# Side-chain changes in a minibinder against a bacterial MBL fold hydrolase

The surface that the binder covers on this bacterial MBL fold hydrolase is built mostly from loops, with exposed phenylalanines and a proline lying among polar and charged side chains. A 68-residue minibinder met it with its first and third helices.

Target sequence: MIKLKKFIFNNFQENTYIIFDETNECVIIDPGCNSKIEDDMILSYINSKNLKPVELLNTHCHLDHVFGNYLFQKEYSLIPKFHKLDLPLYVNQKNIADSYGIKFNIPNYKSLHIDENDKIYFGHNFLDILFTPGHSPGHLCFFNKKENILISGDLIFQLSVGRTDLPLGNFQDLMNSINKKIINLNDDMKIYPGHGNNSNIGFEKKNNPFIRDHIDI

Starting binder sequence: MKKFIRNIRELLSEMPVKDPELAKLKQKVLKMAEVFEKNGPTEKELSKLIHEFQRFILQYQRLQEKEI

The two are predicted to dock like this:
Amino acid sequence: MIKLKKFIFNNFQENTYIIFDETNECVIIDPGCNSKIEDDMILSYINSKNLKPVELLNTHCHLDHVFGNYLFQKEYSLIPKFHKLDLPLYVNQKNIADSYGIKFNIPNYKSLHIDENDKIYFGHNFLDILFTPGHSPGHLCFFNKKENILISGDLIFQLSVGRTDLPLGNFQDLMNSINKKIINLNDDMKIYPGHGNNSNIGFEKKNNPFIRDHIDI
Amino acid sequence: MKKFIRNIRELLSEMPVKDPELAKLKQKVLKMAEVFEKNGPTEKELSKLIHEFQRFILQYQRLQEKEI
Repeated sequence: MIKLKKFIFNNFQENTYIIFDETNECVIIDPGCNSKIEDDMILSYINSKNLKPVELLNTHCHLDHVFGNYLFQKEYSLIPKFHKLDLPLYVNQKNIADSYGIKFNIPNYKSLHIDENDKIYFGHNFLDILFTPGHSPGHLCFFNKKENILISGDLIFQLSVGRTDLPLGNFQDLMNSINKKIINLNDDMKIYPGHGNNSNIGFEKKNNPFIRDHIDI
Repeated sequence: MKKFIRNIRELLSEMPVKDPELAKLKQKVLKMAEVFEKNGPTEKELSKLIHEFQRFILQYQRLQEKEI
């Protein structure tokens, strides 16, 4: 049985996820911790639950989703896994942070690249991958069909969608990703987004301004 | 494109807001949606509408959680 812990970190109120099962092996997704207090909070949770981080994933490589990559490299020797098309964004995040005057703990920029053909294993379970470009060129979702879990990053939010006006964003790609890969998932599939409240596919198909009325086409 | 904008305006009209700062943001988004329904937005203008709409939704969600 898969369990999920959400933290809300940094000034962008980014949702950081820890996914684990009964073995205590866990996957860290989009760690947004970026202060001693936030770093201690997530490390304390991992230690108090006796969790064993085995994977570090990024749905995409915007600043707020990679702030904590250095921490998990340092503490657990994890190499982040994300889509190769987001590598240019990843290596540029120090420059972005400097332009905003934001502290960024520079990680080792080594990465391992994954795509839809890969599975992410932890304990007795795994996550599948969807390639969902638009918000960023290498944007990925991670999901488990059996347990109805979709870690959607910044593709889709409750009642909204990801912005595409940042460098390398594309609105047509975003809408294609949603229409081709997301709306056909089980209505009970739970959406764990990069920002804001959880949702589910059924609710978003009925109520999301960017999705409703589109299904009947 | 026009369906998205209309849907945003319709959704906002169904979301009552008592908080003064959130009400200001709601009116800003409604005004943008109203203008863009009539005049068709550029891609930059559409992206700004989406961003401001997302800001409203996130702030609305936070206030709803505090009511518990």

All structures and effects on binding described here were computed, and none was measured. Each trial changed the best design so far, called the reference, and was compared with it.

## Trial 1: N7Y/F53T/I57L

In the binder's first helix, N7 hydrogen-bonded to the target's R212, D213 and P209 backbone. In the third, F53 lay against target S160, P209 and F210, and I57 against L159. After N7Y/F53T/I57L, the modelled interface was far less stable, and the starting design remained the reference.

Y7 retained a hydrogen bond only to target D213, T53 reached only F210, and L57 added contact with P209. The binder shifted, losing the salt bridge from its E10 to target R212. Removing the ring at 53 may have undermined the fit, although the changes could not be separated.

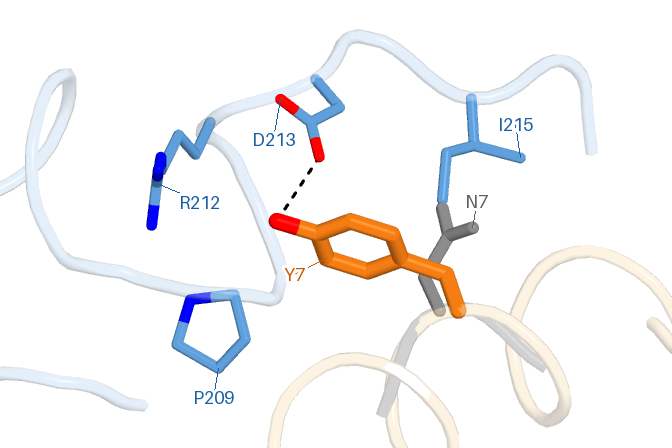
N7Y near target P209, R212, D213 and I215, with the old binder laid onto the new pose, the old side chain gray, the new one orange and target residues blue. In every panel, a dashed line is a polar contact in that particular model; the description keeps to bonds found in a majority of the models.

## Trial 2: H51A/R62M

In the third helix, binder H51 rested against target R163, and binder R62 hydrogen-bonded to target Q13. H51A/R62M was flagged as a predicted gain in affinity and became the reference.

A51 and M62 kept the same partners, though the hydrogen bond disappeared. Alanine favors helices and may have fitted more easily beside the arginine, but the contacts did not show which change helped.

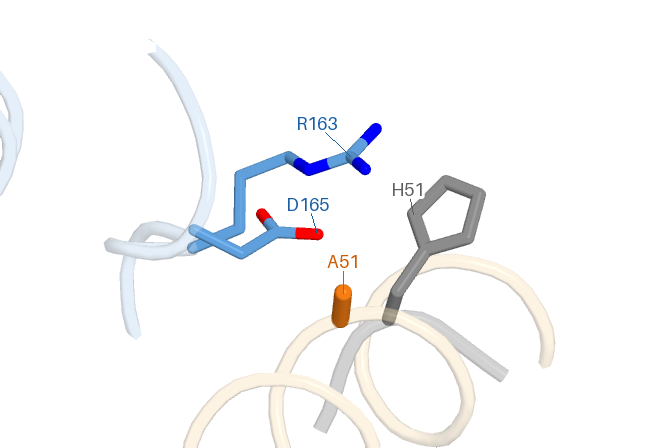
H51A beside target R163 and D165.

## Trial 3: A51V/L58M/Q61A

Binder A51 touched target R163, L58 touched target H195, and Q61 hydrogen-bonded to target Q158 and N197. Once A51V/L58M/Q61A was introduced, the binder was predicted to bind more weakly, and the changes were discarded.

V51 still met target R163, M58 moved to G196, and A61 only grazed N197. Binder M62 also lost target Q13. Alanine has no side-chain donor or acceptor, so the missing hydrogen bonds at 61 were a plausible part of the cost.

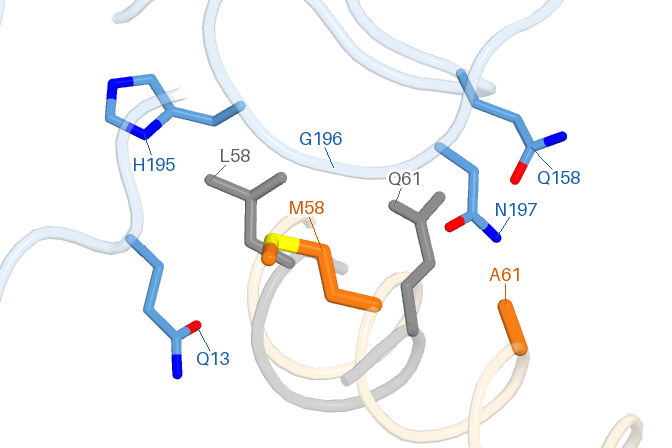
Q61A and L58M among target Q13, Q158, H195, G196 and N197.

## Trial 4: A51F/L58K

The binder's A51 and L58, adjoining target R163 and H195 respectively, were replaced with an aromatic and a charged residue. In the computed assessment, A51F/L58K fell far short of the reference, which was retained.

F51 stayed against target R163, while K58 left H195 to hydrogen-bond with Q13. Binder Q61 lost its bond to the target's N197 backbone. Both substitutes at 58 had now abandoned H195, suggesting that leucine fitted there better, although bulk at 51 may also have mattered.

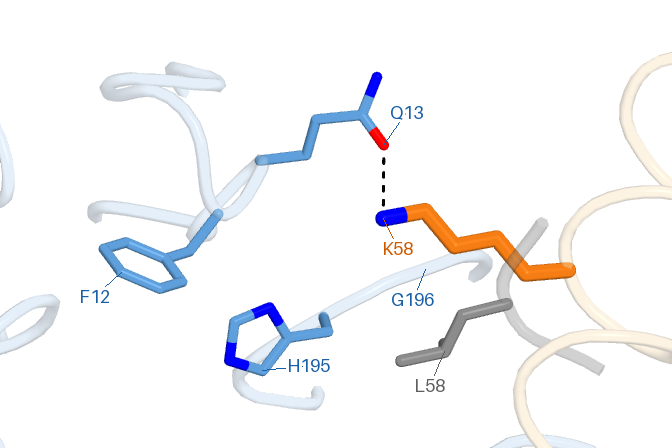
L58K near target F12, Q13, H195 and G196.

## Trial 5: F53V

Binder F53, whose ring spanned target S160, P209 and F210, was changed to valine. The F53V variant was dropped, being predicted to bind far worse.

V53 made only marginal contact with target S160 and F210. This lone change showed the position's importance: a short, branched side chain apparently could not bridge the two target loops.

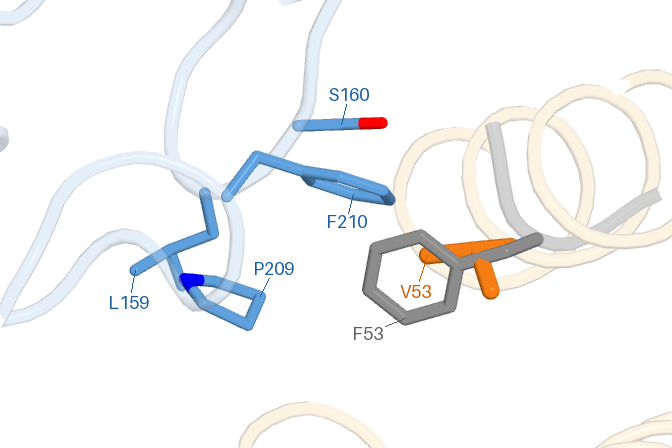
F53V with target L159, S160, P209 and F210.

## Trial 6: F53L

The same binder phenylalanine, lying against target S160, P209 and F210, was next changed to leucine. The F53L variant was expected to bind much less avidly than the reference and was set aside.

L53 held only target F210. In the first helix, binder F4 lost target F171 and binder I8 lost F210. Hydrophobicity alone seemed insufficient at 53, where a broad, flat ring probably helped to seat the neighboring helix too.

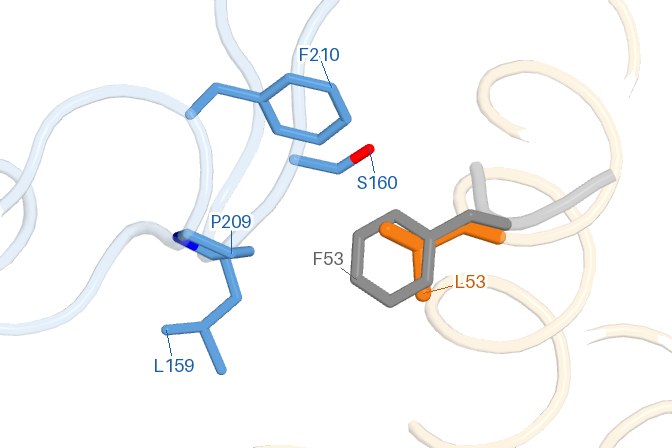
F53L with target L159, S160, P209 and F210.

## Trial 7: F4Y

Binder F4, early in the first helix, lay against target F171 and F210. After F4Y, the predicted interface was more stable, and this design became the reference.

Y4 kept both aromatic partners and also reached target M175. Elsewhere, binder S47 gained hydrogen bonds to the backbone of target T164 and D165. The hydroxyl made no evident hydrogen bond to the target, so the benefit may have come from longer reach and a subtly different seating.

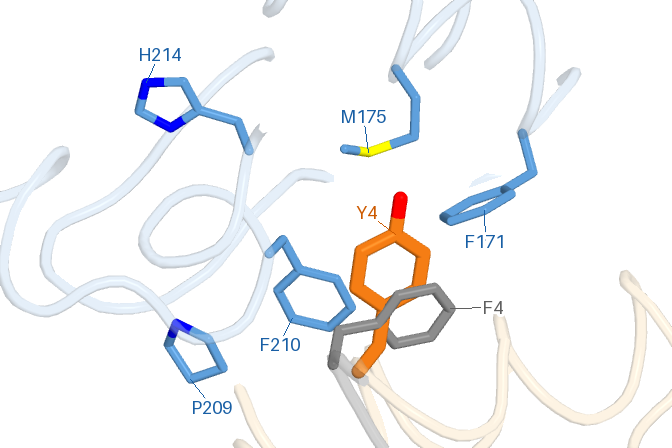
F4Y near target F171, M175, P209, F210 and H214.

## Trial 8: E65Q

Binder E65, near the end of the third helix, only brushed target N197. E65Q was flagged as making little predicted difference to affinity and was not carried forward.

Q65 formed a hydrogen bond to target N197. At the edge of an interface, such a bond may merely replace one with water.

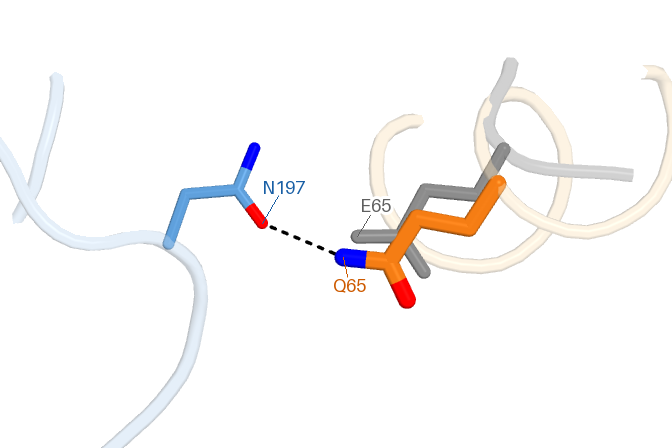
E65Q beside target N197.

## Trial 9: L46I/I50R/Q61R

Binder L46 touched target F171, I50 sat among target V161, F171 and F210, and Q61 hydrogen-bonded to target Q158 and N197. With L46I/I50R/Q61R in place, the design became a much weaker binder in the prediction, so the reference stood.

I46 had no consistent partner, R50 lost target V161, and R61 touched Q158 without hydrogen bonding. Binder Y4 also lost target M175. Burying a charge beside the target's phenylalanines was probably costly, but any of the changes could have contributed.

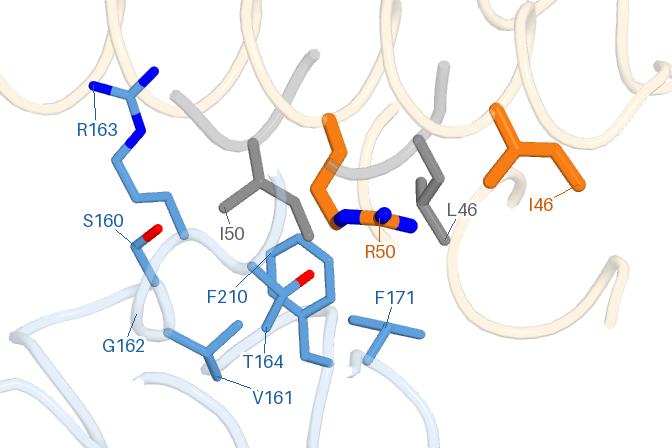
I50R and L46I near target V161, T164, F171 and F210.

## Trial 10: I50Y

Binder I50, enclosed by target V161, F171 and F210, was changed alone to tyrosine. I50Y performed like the reference in the computed comparison, and isoleucine was kept.

Y50 retained both target phenylalanines but not V161. Binder L46 lost target F171 and binder S47 lost its bonds to T164, while binder Q61 gained one to the Q158 backbone. The site appeared to accommodate a larger uncharged side chain without rewarding it.

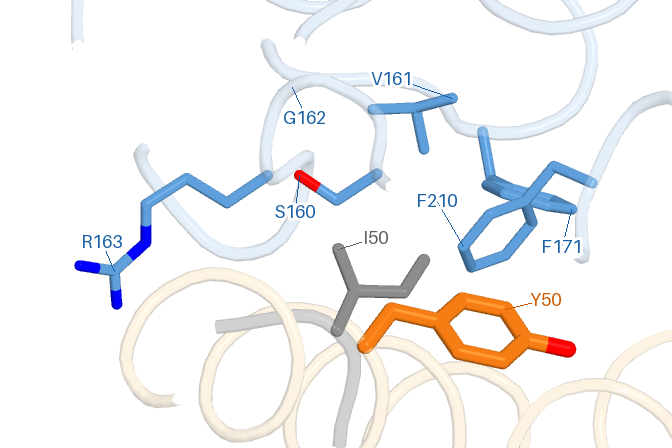
I50Y near target V161, G162, F171 and F210.

## Trial 11: E43T/K44R/S47H

At the start of the third helix, binder E43 hydrogen-bonded to target Q172, K44 touched target D165, and S47 bonded to the backbone and side chains of target T164 and D165. The E43T/K44R/S47H variant was predicted to bind worse and was rejected.

Neither T43 nor R44 held a persistent contact. H47 touched both of serine's partners but hydrogen-bonded only to target T164. The bulkier histidine may have fitted poorly against this loop, or the lost contacts at 43 and 44 may have been responsible.

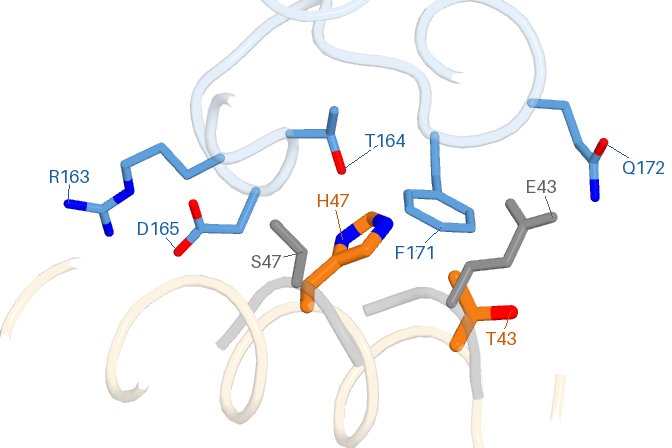
S47H and E43T near target T164, D165, F171 and Q172.

## Trial 12: Q61D

Binder Q61, hydrogen-bonded to target Q158 and the N197 backbone, was changed to aspartate. The Q61D variant was expected to bind less avidly than the reference, which stayed in place.

D61 touched target N197 but made neither bond. Aspartate is shorter than glutamine and cannot normally donate a side-chain hydrogen bond. Together with the alanine and arginine variants, this suggested that the site suited a neutral amide of glutamine's length.

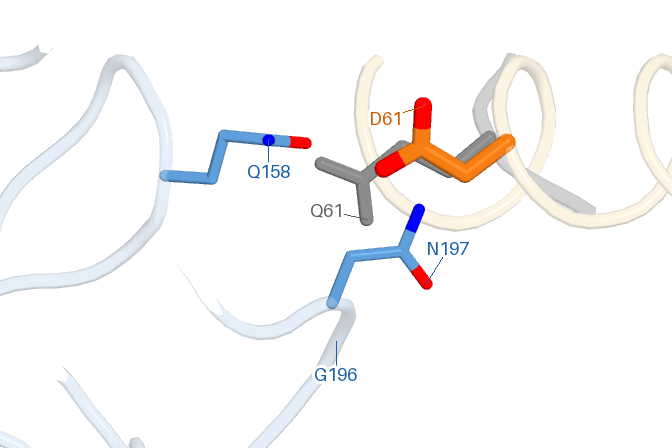
Q61D with target Q158, G196 and N197.

## Trial 13: L46F/S47V/F53Y

Binder L46 touched target F171, S47 hydrogen-bonded to target T164 and D165, and F53 covered target S160, P209 and F210. The modelled interface after L46F/S47V/F53Y was more stable, making this design the reference.

F46 stayed against target F171, and V47 touched D165 without serine's hydrogen bonds, which were thus apparently dispensable. Y53 preserved the ring's contacts and added a hydrogen bond to the target's L159 backbone. Keeping the aromatic bridge while adding a polar anchor could explain the gain, but no variant isolated that change.

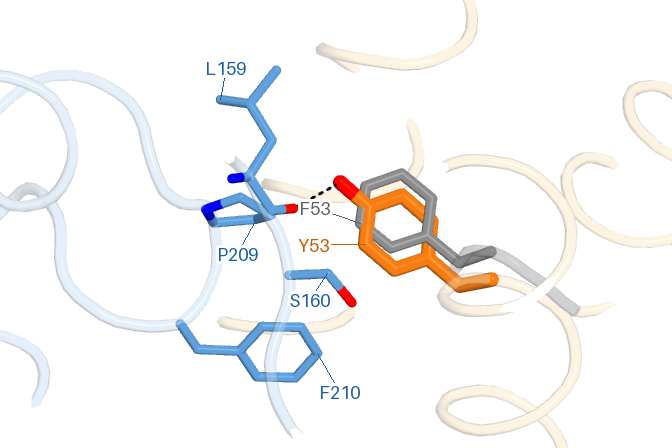
F53Y with target L159, S160, P209 and F210.

## Trial 14: Y53R/I57L

Binder Y53 bonded to the target's L159 backbone and covered S160, P209 and F210, while binder I57 skimmed target Q158, L159 and S160. Y53R/I57L was flagged as a large predicted loss of affinity and was not adopted.

The binder could not be placed reliably, so no new contacts could be described. The result agreed with the earlier losses of the ring at 53, although a contribution from L57 could not be excluded.

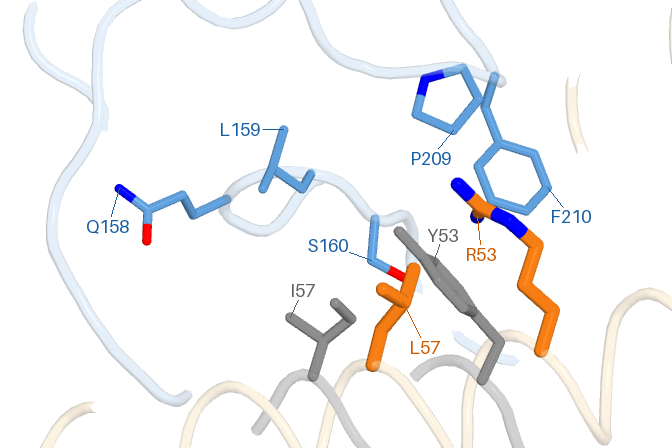
Y53R and I57L with target Q158, L159, S160, P209 and F210.

## Trial 15: I50K/Q61D

Binder I50 lay against target F171 and F210, and Q61 hydrogen-bonded to target Q158 and N197. Once I50K/Q61D was introduced, predicted binding became far weaker, and the reference was unchanged.

K50 remained against both target rings, D61 again lost the hydrogen bonds, and binder N7 lost its bond to target R212. Q61D alone had cost less, albeit in an earlier reference, suggesting an additional penalty for charge at 50.

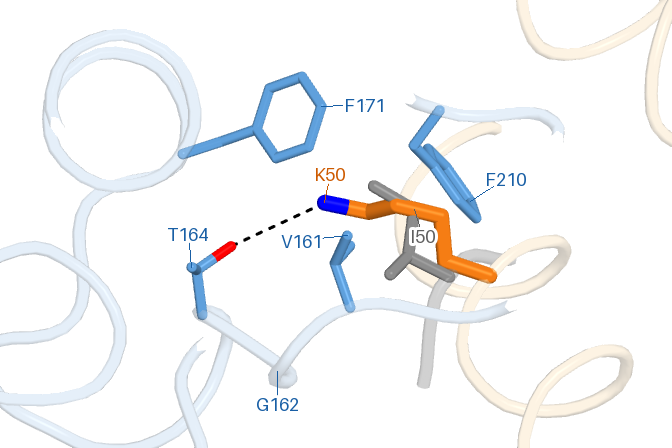
I50K near target V161, T164, F171 and F210.

## Trial 16: K3Q/E65K

At opposite ends of the binder, K3 touched target D213 and E65 grazed the target's I8. When assessed, K3Q/E65K matched the reference in predicted binding and was not retained.

Q3 hydrogen-bonded to target D213. K65 bonded to target N197 but approached the like charge of target K6. These peripheral effects may have been small or may have cancelled.

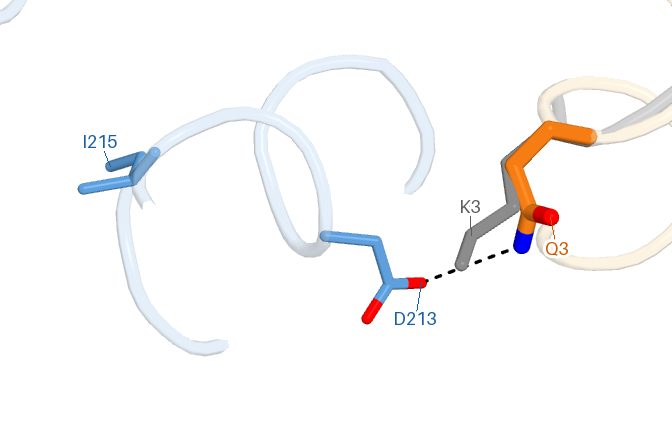
K3Q beside target D213 and I215.

## Trial 17: I8V

The binder's I8, in the first helix, lay against target P209 and F210. The I8V variant brought neither a predicted gain nor a loss, and the reference was kept.

V8 retained both partners, so isoleucine's extra carbon seemed to contribute little.

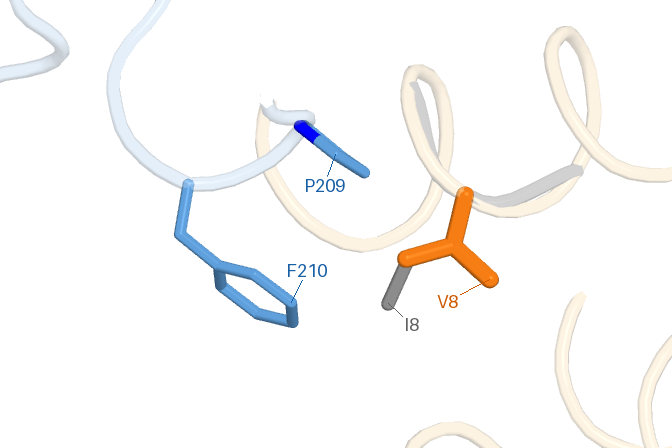
I8V against target P209 and F210.

## The resulting design and the target's preferences

The best design came from trial 13 and carried F4Y/L46F/S47V/H51A/F53Y/R62M. It was predicted to bind far better than the starting design, with a confidently modelled interface.

Final binder sequence: MKKYIRNIRELLSEMPVKDPELAKLKQKVLKMAEVFEKNGPTEKEFVKLIAEYQRFILQYQMLQEKEI

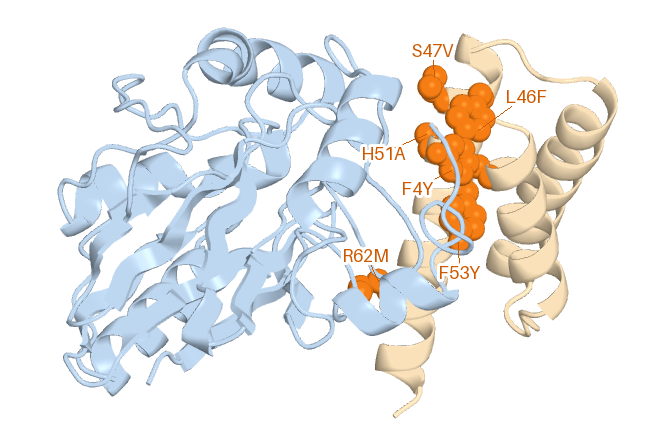
The whole final complex, with the target pale blue, the binder pale orange and side chains that differ from the start as orange spheres.

The predictions favored a largely nonpolar core over target F171, P209 and F210. Binder position 53 needed an aromatic ring, and tyrosine there could also bond to the target's L159 backbone. Tyrosine was preferred to phenylalanine at binder position 4, while 50 accepted isoleucine or tyrosine and 8 accepted isoleucine or valine. Binder F46, V47, A51 and M62 were favored only as parts of combined changes.

Around this core, the predictions favored glutamine at binder position 61 for target Q158 and N197 and, less certainly, leucine at 58 for target H195. Binder N7 and E10 held target R212 in the final model, though neither was tested alone. Extra hydrogen bonds from binder positions 3 and 65 brought no computed advantage. The changes to avoid were loss of the ring at 53, loss of the amide at 61 and, probably, a positive charge at 50.